The starting design was a 64-residue minibinder that laid its helix and one of its strands against a mostly helical surface of a Yersinia tail fiber assembly protein.

Target sequence: MNAVLGFKNSVLHVDLGTQYQNAAKNLETGEWLDGNWIETSGPTTADIEHARAFHIAAANTEKSTLMSHASNMIDALSDEIEGLEEGGDDVSDKLRSDLKAWKQYRVKVKNINVSLSPDIEWPVVPE

Starting binder: SPLLTARDEDGNVIGTITSDDDGNYIVKVKLDDDGNEITKVLSSLLEAIMMLEVMLRIRERINR

In silico complex, binder last:
């Protein structure tokens, strides 16, 4: 399945087999990004409202997923550090720095305002 | 049987769209090999396809 990206441009994406070749329409410019669509008119006010609601739902999905992922990484790193300390082993600077980076990342994700969709700058995932 | 299946470059199933008896579309994407998964339910096939694309991008972002 081919994906067509249009976060910032209220894009309607369709991949319904050979009849539509990953067709997408940029609703801000009215131009087709990929494939071809037969269109008799532009979007209605209801279409624009539905697109906005979808973008907010998509942003909420991403925020929730990134929050869970960050929490899992923080828990794993915290457990690793605790295990080393209780075993009398040294904890590397990298482990401590990684834990700090994931905590800072989770704060940035938590503070994302999904109402700004689709104009959201997602924080970079730590390595 | 799913209505749509997304696969990675090795051919592994990483996402699906199925339907239920109530006319809902259930979109699932695997986030990793540890069983973490996103599931969303939508009432429109077009919205389900768009959400699948979003969820696949989330997977790519997490795994890069």
């Amino acid at each position: 399945m081919n994906a067509v990206l249009g976060f910032k441009n209220s894009v309607l994406h369709v991949d319904l087999g050979t009849q539509y070749q990953n067709a997408a329409k940029n609703l801000e410019t009215g131009e087709w990004l990929d494939g071809n669509w037969i269109e008799t008119s532009g979007p209605t006010t209801a279409d624009i409202e539905h697109a906005r609601a979808f973008h907010i739902a998509a942003a909420n999905t991403e925020k929730s997923t990134l929050m869970s992922h960050a929490s899992n990484m923080i828990d794993a790193l915290s457990d690793e550090i605790e295990g080393l300390e209780e075993g009398g082993d040294d904890v590397s600077d990298k482990l401590r720095s990684d834990l700090k980076a994931w905590k800072q990342y989770r704060v940035k994700v938590k503070n994302i305002n999904v109402s700004l969709s689709p104009d959201i700058e997602w924080p970079v995932v730590p390595e | 049987s799913p209505l749509l299946t997304a696969r990675d470059e090795d051919g592994n199933v990483i996402g699906t769209i199925t339907s239920d008896d109530d006319g809902n579309y259930i979109v699932k994407v695997k986030l990793d090999d540890d069983g973490n998964e996103i599931t969303k339910v939508l009432s429109s096939l077009l919205e389900a396809i768009m959400m699948l694309e979003v969820m696949l991008r989330i997977r790519e972002r997490i795994n890069r």

Every structure here was computed, and every effect on binding was judged from the predicted interface rather than measured.

Along the binder's helix, Leu46 touched target Val14, while Met50, Met51 and Val54 gathered around target Phe54. Binder Ile58 rested on target Thr61, Glu62 and Thr65, binder Arg61 formed a salt bridge with that glutamate, and binder Ile62 met target Leu66 and His69. Outside the helix, binder Leu31 and Ile38 covered target Thr65, and binder Lys40 leaned on target Thr61. Each trial mutated the best design so far, called the template.

The first trial was R57M. Put simply, it was predicted to make the binder stick far less tightly. Binder Arg57 had only grazed target Phe7, yet with methionine there the binder could not be placed reliably. So faint a contact did not explain the loss.

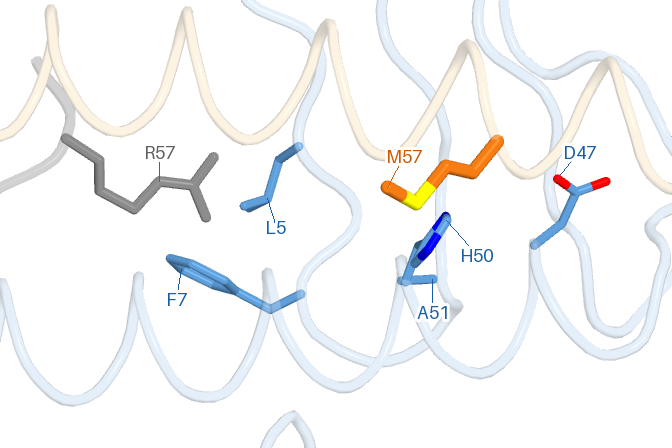
R57M is shown on the earlier pose near target Leu5, Phe7 and His50, with the old side chain gray, the new one orange and target residues blue. Each close-up shows one of several predicted models, with close polar atoms joined by dashes; the text counts only contacts that most of the models share.

The second trial evaluated I38Y, R61D and I62N together, and predicted binding was much weaker than the template's. No dependable pose emerged. Aspartate at binder position 61 would set a negative charge against target Glu62 in place of the salt bridge, while the other mutations replaced isoleucines that had covered target Thr65, Leu66 and His69. Any of these could have contributed.

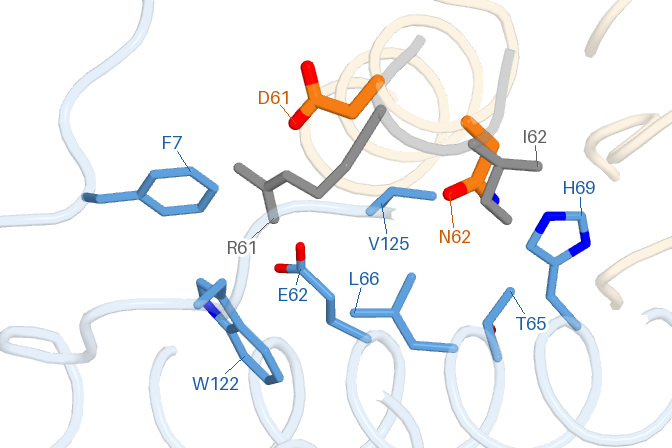
R61D and I62N are overlaid on the earlier pose beside target Glu62, Leu66, His69 and Val125.

R57V, applied to the unchanged template, yielded a far looser predicted binder. Small, branched valine replaced the arginine that had brushed target Phe7, and the binding position became uncertain. Like methionine, it removed a charge and added hydrophobic surface.

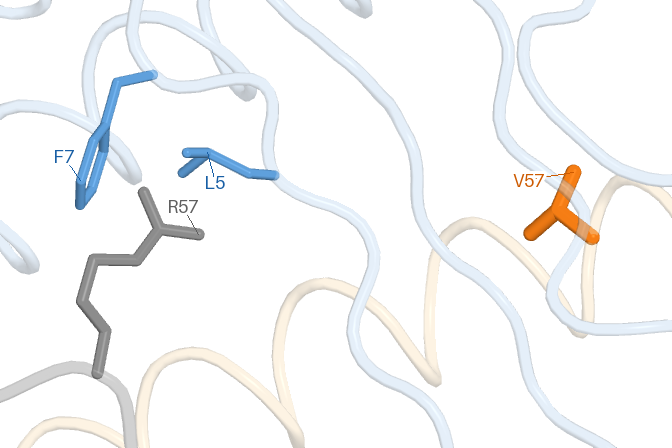
R57V is placed on the earlier pose near target Leu5 and Phe7.

R57W was also expected to make the binder stick much less tightly. Tryptophan could in principle stack against target Phe7, but no convincing complex formed. Hydrophobic residues of very different shapes had now failed at binder position 57, suggesting that polarity mattered more than size.

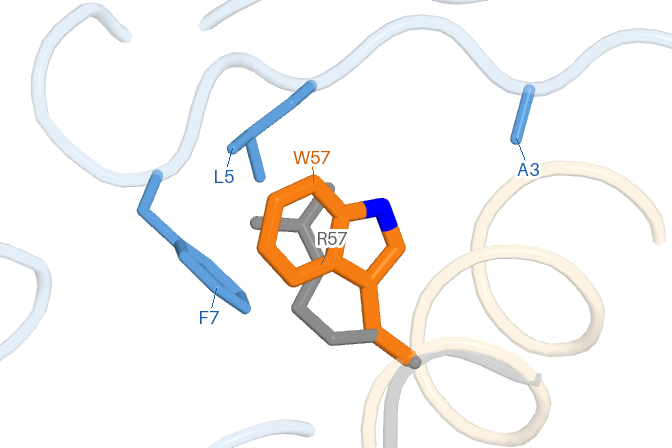
R57W is placed on the earlier pose near target Ala3, Leu5 and Phe7.

When M50V was evaluated, the binder was predicted to bind far more weakly than the template. Binder Met50 had lain against target Leu12 and Phe54, whereas the valine variant found no settled position. Valine may have been too short to reach that hydrophobic patch, and it is also less suited to a helix.

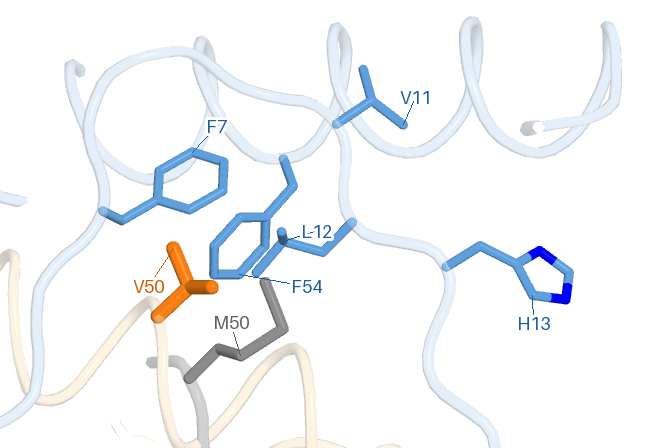
M50V is shown with target Phe7, Leu12 and Phe54.

L45K, applied to the starting design, yielded a tighter predicted binder and became the template. Neither leucine nor lysine at this position in the binder's helix kept a steady contact with the target, although the pose shifted. The benefit was presumably indirect, perhaps from replacing a hydrophobic group away from the interface with a charged one.

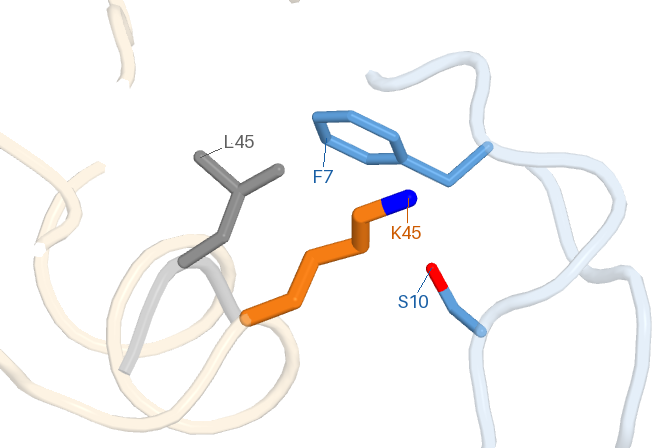
L45K is shown with target Phe7 and Ser10.

Together, L4V, K40V and E47D were predicted to make the binder stick more tightly, and all were carried forward. In the binder's first strand, position 4 had no lasting target contact before or after. In its fourth, Val40 took over the lysine's contact with target Thr61, with a branched side chain well suited to strands. Binder Glu47 had touched target Phe54, and in the shifted pose the shorter Asp47 kept that contact while also touching and hydrogen bonding to target His50. That bond was a plausible source of the gain, but was not tested alone.

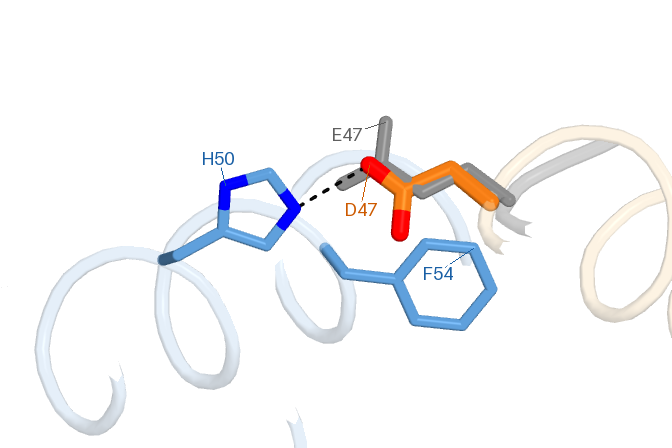
E47D is shown with target His50 and Phe54.

The next trial evaluated L46E, D47E and M50F, and modelled binding fell far below the template's, with no reliable pose. Binder Leu46 had by then no steady partner, but Asp47 had bonded to target His50, and Met50 had fitted against target Phe7 and Phe54. Lengthening the acid could have broken the bond, and a rigid phenylalanine could have crowded the target's rings. Neither effect could be separated from the added charge at position 46.

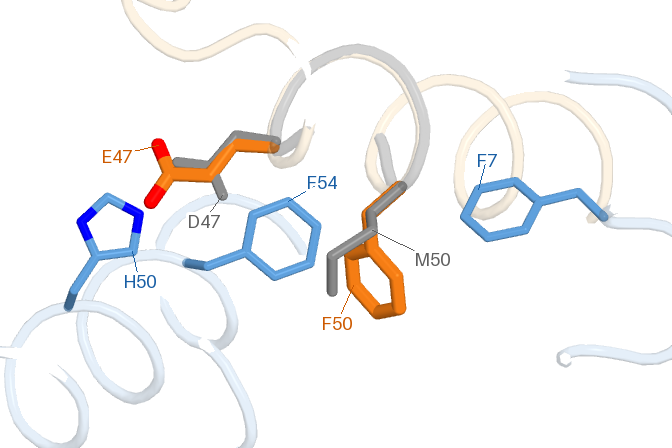
M50F and D47E are overlaid on the earlier pose beside target Phe7, His50 and Phe54.

V4M, L46S and I62H, applied together, yielded a much looser predicted binder. Binder positions 4 and 46 lacked steady contacts in both designs. Binder His62 still met target His69 but lost the isoleucine's contact with target Leu66, and as the pose shifted, binder Ile38 left target Thr65. Poorer hydrophobic packing was a likely cause, though no single mutation could be blamed.

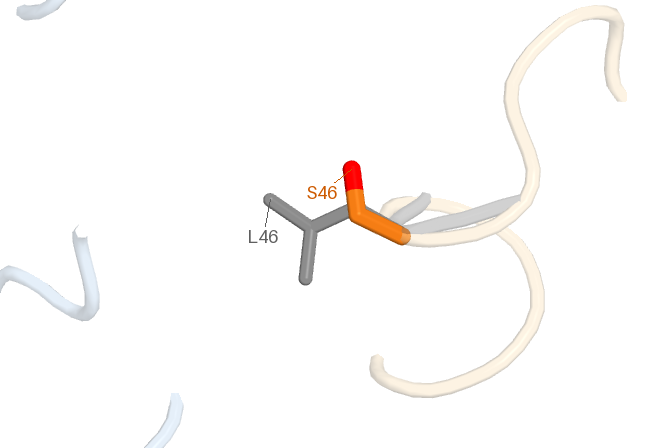
L46S is shown with the old binder laid onto the new pose and no target residue close enough to draw.

The reversion V4L was predicted to leave the binder sticking about as before, so the template kept Val4. The pose shifted, but neither side chain held a target contact. This suggested that the seventh trial's gain had come from K40V, E47D or both.

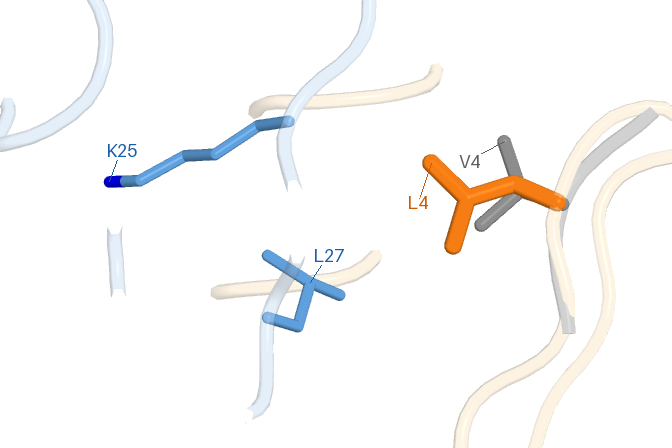
V4L is shown near target Lys25 and Leu27, with the old binder laid onto the new pose.

Evaluated as a set, I49F, M51W and R57L gave far weaker predicted binding and a different pose. Binder Phe49 kept the isoleucine's contact with target Phe7 but lost target Val4. Binder Trp51 covered the same target residues as methionine had, namely Phe54, Ala57, Ala58 and Thr61, and position 57 remained without a steady partner. The larger rings may have displaced the helix, or a hydrophobic residue at binder position 57 may again have been costly.

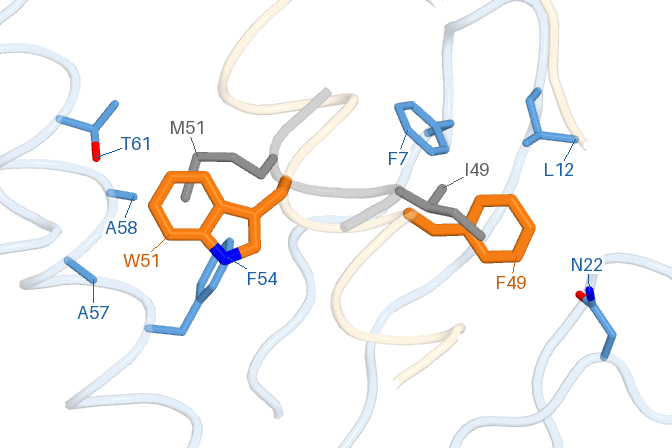
M51W and I49F are shown with target Phe7, Phe54, Ala57, Ala58 and Thr61.

I62T, applied alone, yielded a far looser predicted binder that could not be positioned with confidence. Threonine retains isoleucine's branching but is smaller and polar. The patch formed by target Leu66 and His69 therefore seemed to need a fuller hydrophobic partner, consistent with the earlier combinations containing asparagine or histidine here.

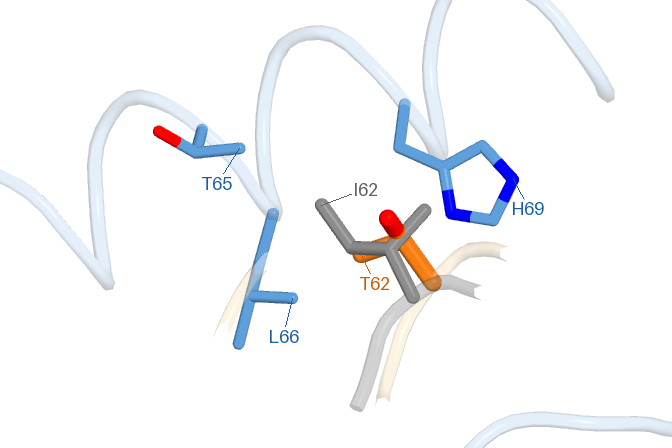
I62T is shown with target Thr65, Leu66 and His69.

Put simply, M55N was predicted to make the binder stick far less tightly. Binder Met55 had only skimmed target Thr61, so direct contact hardly accounted for the loss of a defined pose. Asparagine, a polar residue and a poor helix former, may instead have unsettled the binder's own fold.

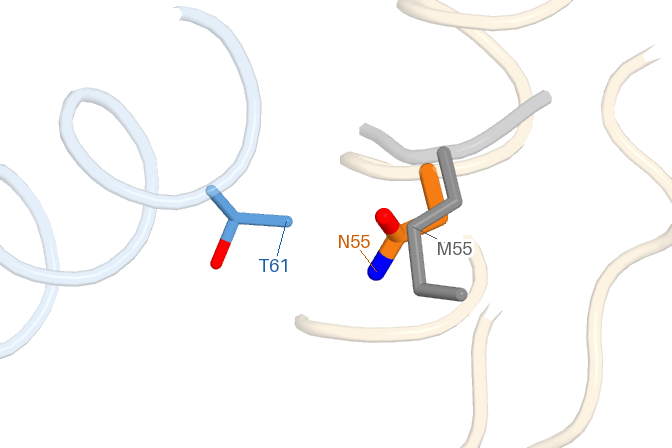
M55N is shown with target Thr61.

When R57N was evaluated, the binder was expected to bind about as strongly as the template, which retained arginine. The pose shifted, and neither residue engaged the target steadily. Binder position 57 thus appeared to need polarity more than positive charge, although the single hydrophobic replacements had been tested on an earlier template.

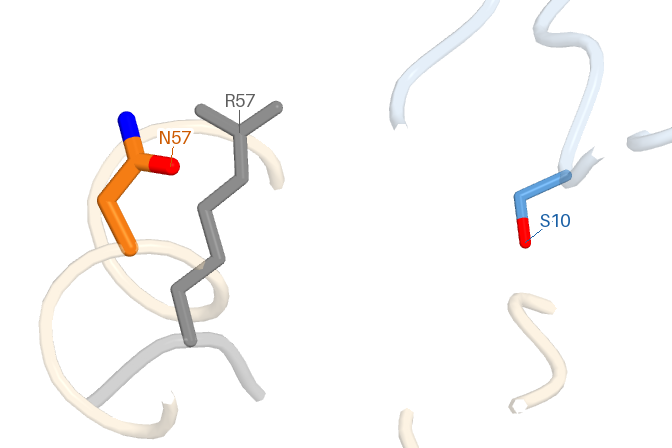
R57N is shown with target Ser10.

I58L, applied to the template, yielded a looser predicted binder. Binder Leu58 kept target Glu62 and Thr65 but traded Thr61 for Leu66, and the shifted pose brought binder Val54 against target Glu62. Since leucine and isoleucine are equal in size, the position of the branch probably determined the fit.

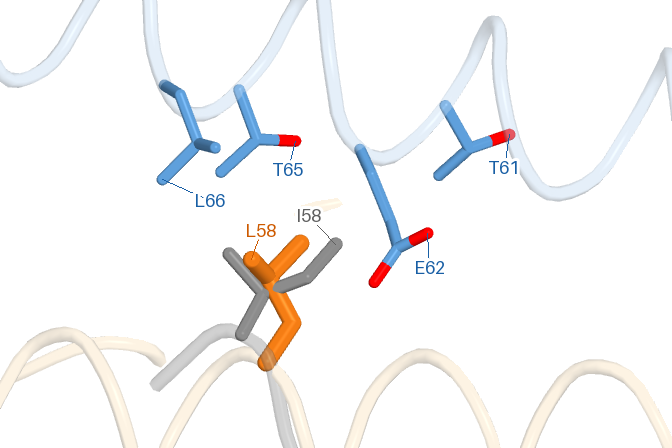
I58L is shown with target Thr61, Glu62, Thr65 and Leu66.

V27A was predicted to make the binder stick more tightly, and it was kept. Neither residue at this site in the binder's third strand had a steady target contact, but the pose shifted and binder Val4 came to rest on target Leu5. The smaller side chain may have let the strands settle differently against the target.

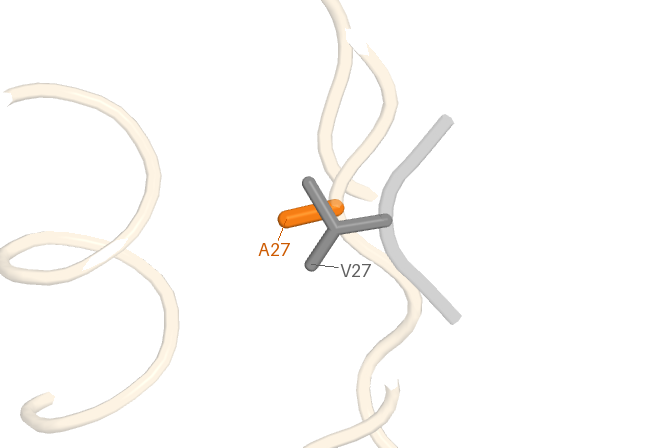
V27A is shown with no target residue close enough to draw.

The best design carried L4V, V27A, K40V, L45K and E47D. Its interface was modelled with confidence, and it was predicted to bind far better than the starting design.

Final binder: SPLVTARDEDGNVIGTITSDDDGNYIAKVKLDDDGNEITVVLSSKLDAIMMLEVMLRIRERINR

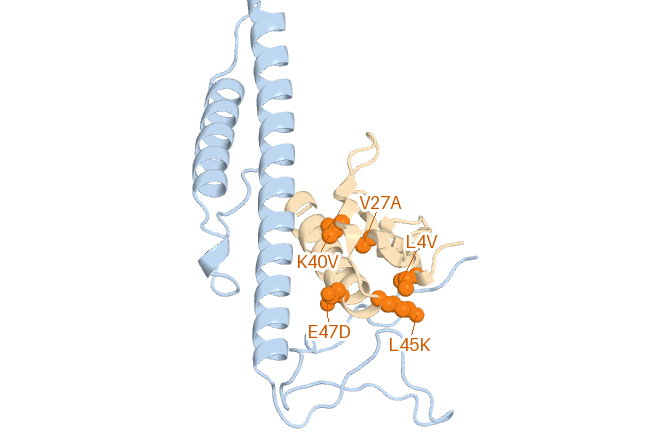
The final complex is shown with the target pale blue, the binder pale orange and the mutated side chains as orange spheres.

Against this target, the predictions favored a binder helix with a closely fitted aliphatic face: flexible Met50 and Met51 on target Phe54, Val54 on target Ala58, Ile58 across target Thr61, Glu62 and Thr65, and Ile62 on target Leu66 and His69. Polar partners flanked this face, with binder Asp47 bonding to target His50 and binder Arg61 pairing with target Glu62. Alongside it, binder Leu31, Ile38 and Val40 covered the target's threonines, while binder Val4 and Ala6 touched target Leu5 and binder Thr5 made a backbone hydrogen bond to it.

Away from the main contacts, the predictions favored lysine at binder position 45, alanine at 27, methionine at 55 and a polar residue at 57. They disfavored valine at 50, asparagine at 55, hydrophobic residues at 57, leucine at 58 and polar residues at 62. Added aromatic bulk on the helix and charge reversal at 61 also appeared best avoided, though these were tested only in combinations.